The target is a Sel1 repeat-containing protein from unclassified Hyphomicrobiales, and the sequence below may be one domain of it. Sel1 repeats are short helical units that stack side by side.

Target: MAPSSTSSAVMGRAVIAAPAAPQSIIPGGGLDNGGIVAAPAYAPAMTPHVMEPFKSMRDAFSKGMRAYNAGDKTDAARAFAYADAQGHAMSSWKLARMYAEGDGVPHDDLKAFEYYSKIADEGDDDGPGSPNARFVANAYVALGTYFLDGIPNSYVKLDAVRARDLFEHAATLFGDPDAQYNLARMMADGVGGPKDIRQAVRWLNLAAEKNHRPSQALLGHILFAGNGVPRQAAQGLMWLSLAREGSDPSKDAWISKLRDEAFAAANENERQLATLYIDQHGKGR

The site lies mostly on the target's helices, with a few loop residues at its edge. It has a greasy part (L143, F147, L166 and L173, with Y155 and V161 nearby) and a strongly acidic part (D121, D125, D159, D165 and E168). R162 is a positive charge among those acids, and H169 sits close to L173. The binder is a 92-residue helical minibinder whose first two helices face this surface.

Starting design: MFIYARLRYIFSRPFSEKEKKFAIRDLEWDLEVFRERGAPKELIEKVENLLELVKNVDGNNKKERKKLRKSLKKLSKFRKKVESSNTSGFEK

All structures and all judgments of binding here come from computation, not from laboratory measurement. Each trial changes the best design so far, called the parent.

The first trial makes two replacements in the starting design, F2Y and K80F. F2, at the start of helix 1, packs against the target's Y155; K80, in helix 4, has no steady target contact. The result is a predicted loss, so the parent stays. Y2 now hydrogen-bonds to R162 and packs on it, but the binder's M1 loses L166 and its W29 loses F113. The new polar contact may not repay the greasy contacts lost around it.

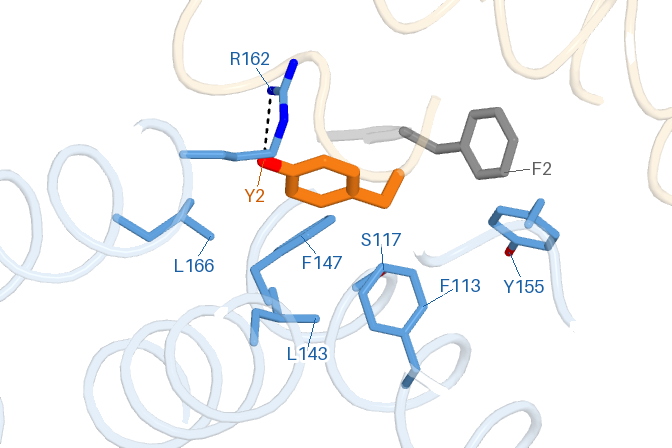
F2Y, with the old side chain in gray, the new one in orange and target residues including Y155, R162 and L166 in blue. The close-ups each come from a single predicted structure, whose polar contacts are dashed; the text follows the consensus of the predictions, so the two can differ.

The second trial pairs A5V with F22Q. A5, in helix 1, lies against D121 and D124 of the target, and its backbone hydrogen-bonds to D121. F22, in helix 2, packs on D165. This variant is far less likely to bind, by the model, which finds no placement it trusts, so the parent is kept. One possible reason is that valine's extra bulk crowds a tight spot, though F22Q could equally be to blame.

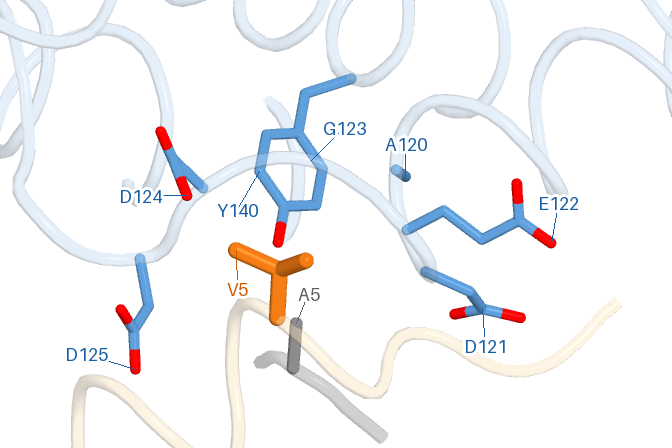
A5V beside the target's D121, D124 and neighboring residues.

The third trial combines F2M and F22M, so two aromatic side chains give way to flexible, greasy ones. In the parent, F2 packs on Y155 and F22 on D165. The double variant is expected to be a stronger binder and becomes the parent. M22 still packs on D165, while M2 only grazes D121. The binder's R6 gains L166 as M1 gives it up. These contacts don't account for the gain, and the two replacements can't be told apart.

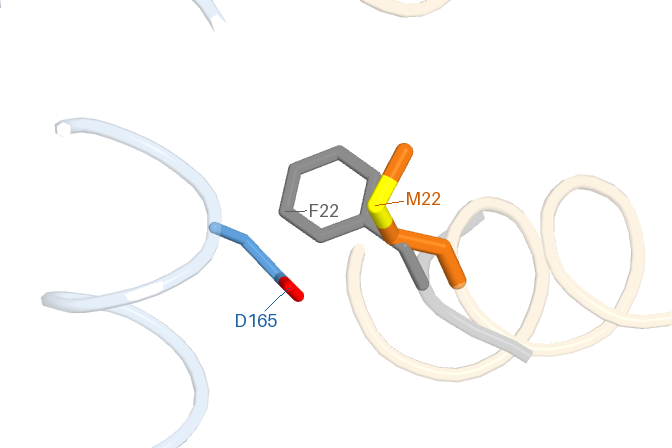
F22M, shown with the target's D165.

The fourth trial tests R25Q and V33S, both in helix 2. R25 packs on V161 and forms a salt bridge with D165; V33 packs on Y155. The model predicts a large loss, with no reliable pose, and the parent stands. Glutamine has no charge to offer D165, and serine is smaller and more polar than valine against an aromatic ring. Either change could contribute.

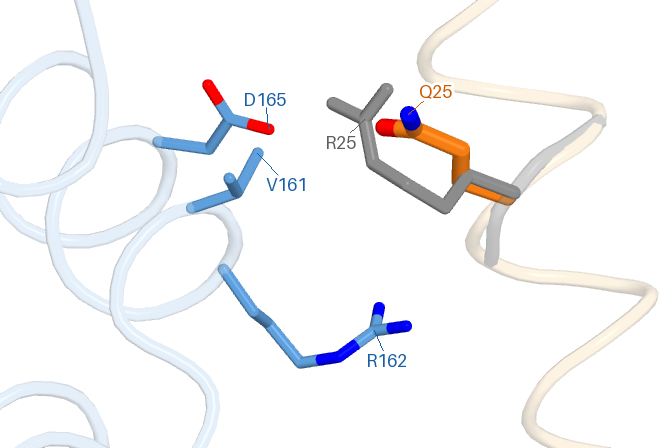
R25Q laid onto the earlier design's pose, near the target's V161, R162 and D165.

The fifth trial replaces two basic residues, with R8A in helix 1 and K18L in helix 2. R8's side chain hydrogen-bonds to the backbone of D121 and pairs with the charge of D125, while K18 lies only at the edge of E168. Predicted binding falls sharply and the complex is no longer modelled with confidence, so the parent is unchanged. Both replacements remove a positive charge facing acids, and R8 had much more contact to lose.

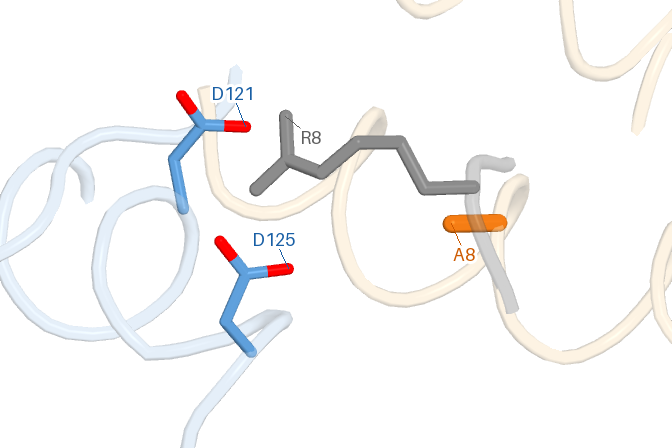
R8A, with the target's D121 and D125.

The sixth trial brings A5G together with R25Y. A5 still touches D121 and D124 and keeps its backbone hydrogen bond to D121; R25 still packs on V161 and pairs with D165. The outcome is a predicted gain, and this variant is the new parent. G5 keeps the backbone bond. Y25 hydrogen-bonds to D159 and packs on D159, V161 and R162, so tyrosine may suit this mixed spot by being both aromatic and polar. R6 also gains a backbone hydrogen bond to Y140. The credit remains shared.

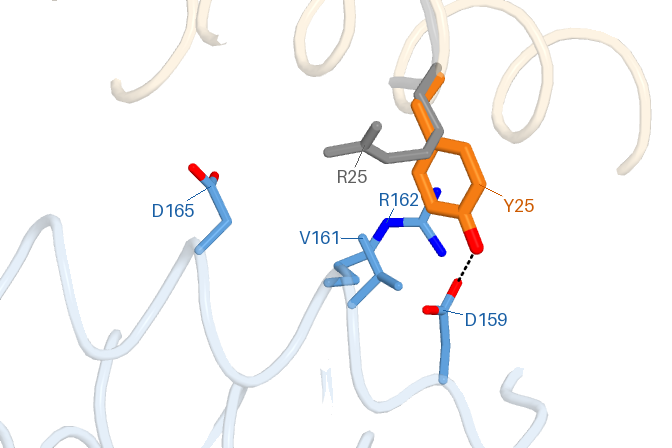
R25Y among the target's D159, V161, R162 and D165.

The seventh trial sets W29F beside K80P. W29, in helix 2, packs on F147 and R162, and K80 just reaches E122. By the model, this variant is a much weaker binder, and the parent is retained. F29 still packs on F147 and R162 and adds Y155, so its own contacts don't explain the loss. The whole pose shifts, however, and R8 loses its hydrogen bond to the backbone of D121. Proline often disrupts helices, so K80P may be part of the cause.

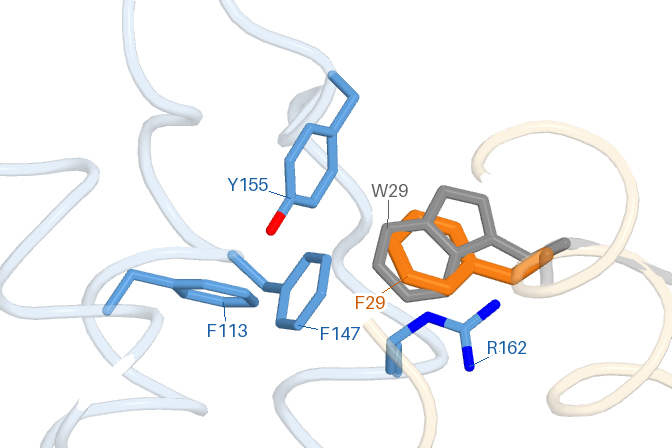
W29F, with the target's F113, F147, Y155 and R162.

The eighth trial joins R8K to M22N. R8 holds the backbone of D121 and the charge of D125; M22 packs on D165. A large predicted loss follows, and the parent remains in place. K8 keeps its salt bridge with D125 but not the hydrogen bond to D121, which suggests that positive charge alone doesn't replace arginine here. N22 gains a hydrogen bond to D165, yet that doesn't rescue the pair.

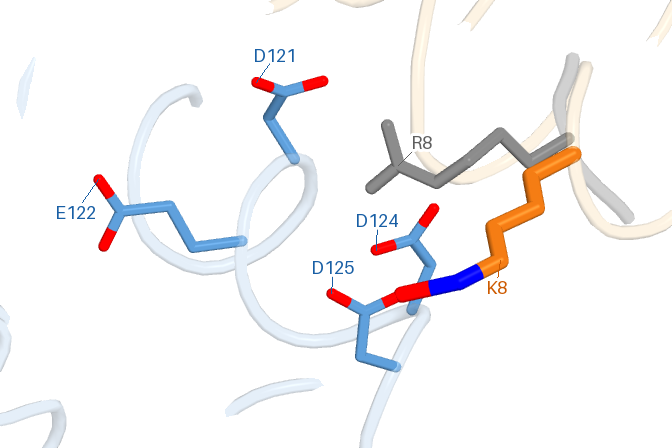
R8K near the target's D121 and D125.

The ninth trial makes the replacements M1T and R6Y. M1 packs on Y155. R6 is busier: it forms a salt bridge with D165, packs on H169 and hydrogen-bonds to it, and its backbone bonds to Y140. The variant is predicted to bind far more weakly, and the parent holds. The binder now settles elsewhere on the target, with Y6 against R202, W203 and L206 and T1 grazing D196, R198 and Q199. Losing R6's charge may help release it from the acidic site.

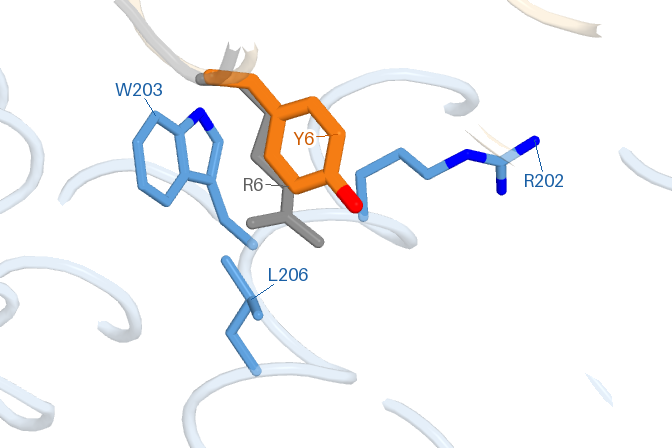
R6Y in its new pose, with the old binder laid over it, near the target's R202, W203 and L206.

The tenth trial returns to two positions already changed, with G5R and Y25E. G5 offers its backbone to D121, and Y25 touches D159, V161 and R162. The model expects much weaker binding and gives no dependable pose, so the parent carries on. Arginine is far bulkier than glycine, and glutamate brings negative charge close to D159. Both are plausible causes.

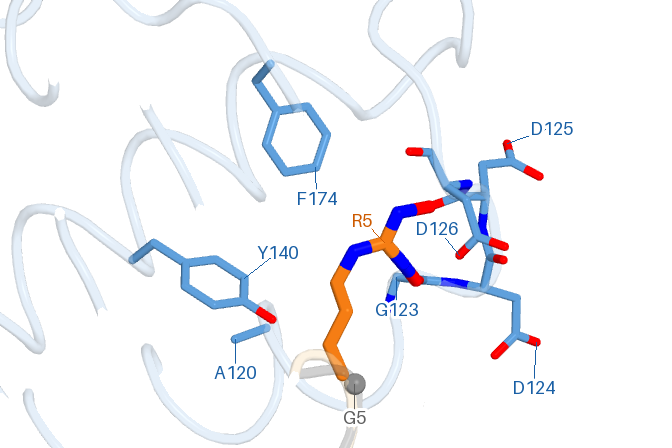
G5R, with target residues including A120, D124 and Y140.

The eleventh trial has D26K and V33A, both in helix 2. D26 forms a salt bridge with R162, although it also sits near the like charge of D165, and V33 packs on Y155. This is another large predicted loss without a trustworthy pose, and the parent doesn't change. Lysine would place positive charge near R162 where an attraction had been, while alanine offers Y155 less greasy surface.

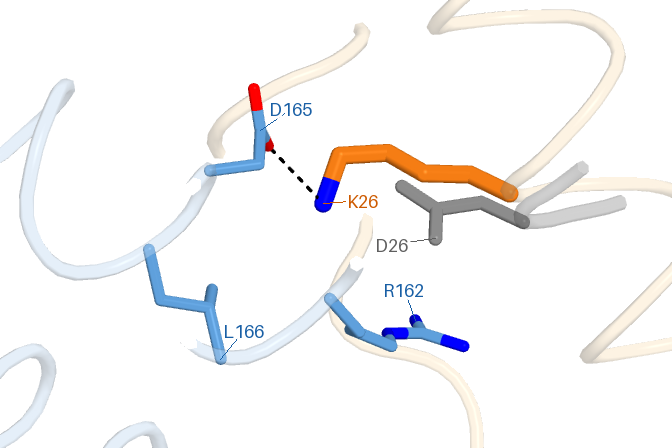
D26K beside the target's R162, D165 and L166.

The twelfth trial links Y9L, in helix 1, with W29Q. Y9 packs on H169 and L173, and W29 on F147 and R162. The variant is less likely to bind, by the model, and the parent is kept. L9 retains H169 but loses L173; Q29 loses F147 and only skims D159 and R162. New salt bridges from the binder's D30 to R162 and E36 to K157 don't make up the difference, perhaps because so much aromatic surface is gone.

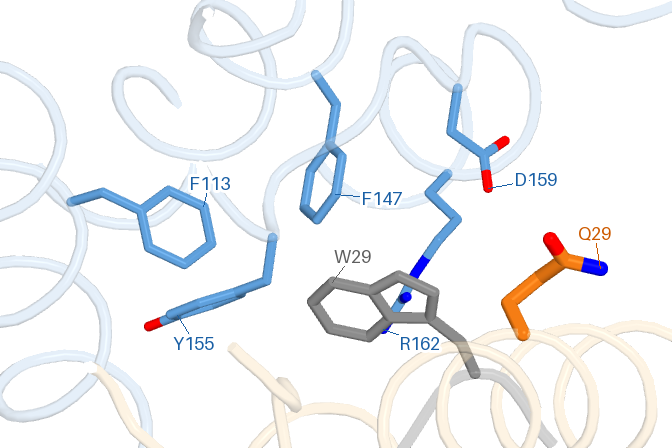
W29Q, shown with target residues including F147, Y155 and R162.

The thirteenth trial tries M1S and D26L. M1 packs on Y155, and D26 pairs with R162 while lying near D165. Predicted binding drops heavily, no pose is modelled with confidence, and the parent survives. Leucine can't form the salt bridge with R162, and serine is a poor greasy partner for Y155. The trial doesn't separate the two effects.

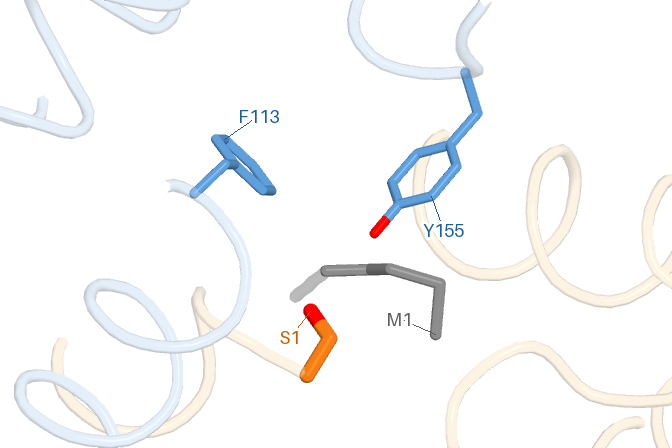
M1S laid onto the earlier design's pose, near the target's F113 and Y155.

The fourteenth trial alters two residues without steady target contact, through D30A in helix 2 and S88G in a loop near the end of the chain. The model gives a predicted gain, and the variant becomes the parent. Neither new residue touches the target. Instead, M2 now packs on S117, L143 and F147, while M1 loses Y155 and I3 loses L166. The benefit may be indirect, but the contacts don't show how it arises.

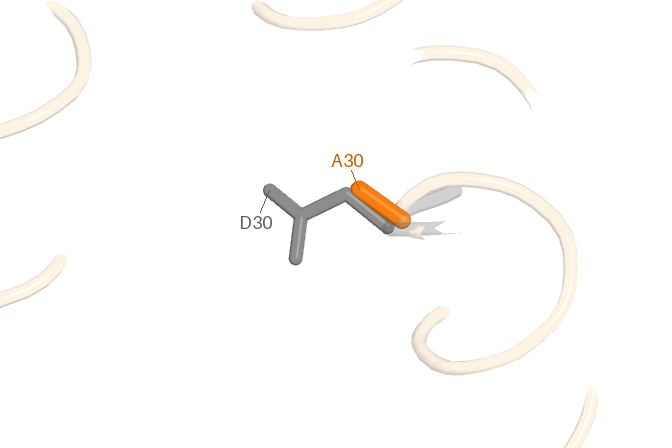
D30A, which has no target residue close enough to be drawn.

The fifteenth trial applies E64D, in helix 4, and F90L, in the loop near the chain's end. Neither old residue has a steady contact with the target. Predicted binding is essentially level with the parent's, so the parent is retained. The new residues make no steady contact either, which fits the flat result.

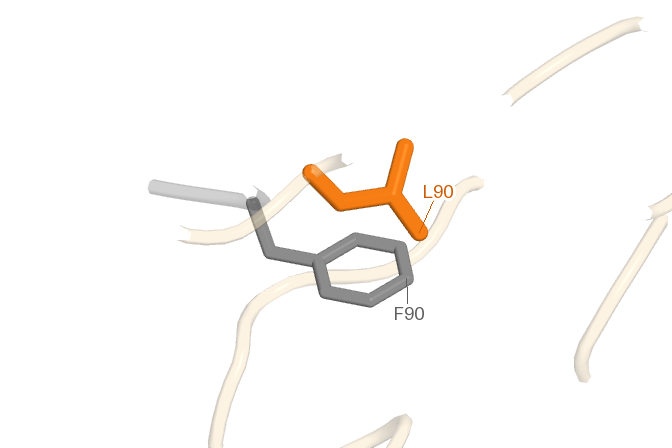
F90L, with no target residue near enough to appear.

The best design overall is therefore the one from the fourteenth trial, carrying F2M, A5G, F22M, R25Y, D30A and S88G. It is predicted to bind far more strongly than the starting design, in a confidently modelled pose.

Final design: MMIYGRLRYIFSRPFSEKEKKMAIYDLEWALEVFRERGAPKELIEKVENLLELVKNVDGNNKKERKKLRKSLKKLSKFRKKVESSNTGGFEK

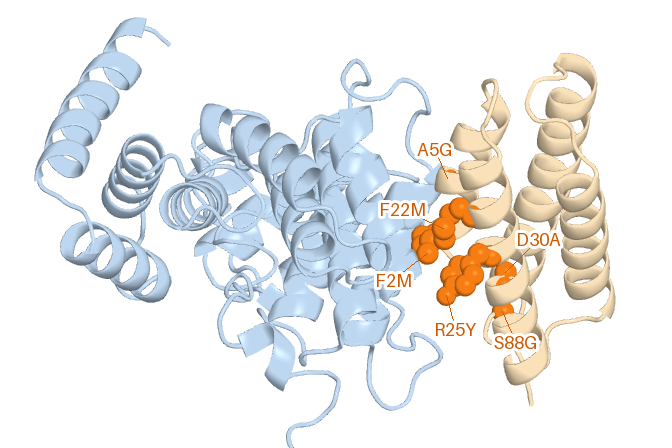
The whole final complex, with the target in pale blue, the binder in pale orange and the side chains that differ from the start as orange spheres.

For this target, the predictions favor a binder that answers acids with well-placed positive charge and fills the greasy part with large nonpolar side chains. In the final model, R8 serves D121 and D125, R6 serves D165 and H169, and K18 pairs with E168. Every trial that replaces one of these loses, though always alongside a second change. D26 is the useful exception, a negative charge that answers R162; lysine and leucine there both come with large predicted losses.

Position 2 seems to want a flexible, greasy residue, and methionine there reaches S117, L143, F147, R162 and L166 in the final model. Methionine also appears in a winning pair at position 22, where both polar replacements sit in losing ones. W29 and Y9 supply broad aromatic contact, and V33 a compact greasy one to Y155. Position 5 appears to need a very small residue, since glycine appears in a gain and valine and arginine in large losses. At position 25, tyrosine looks better suited than glutamine or glutamate.

What to avoid, then, is bulk at position 5, added negative charge near D159, and the loss of arginine at 6 or 8. Because the replacements came in pairs, these remain computed tendencies, and testing each change alone would sharpen them.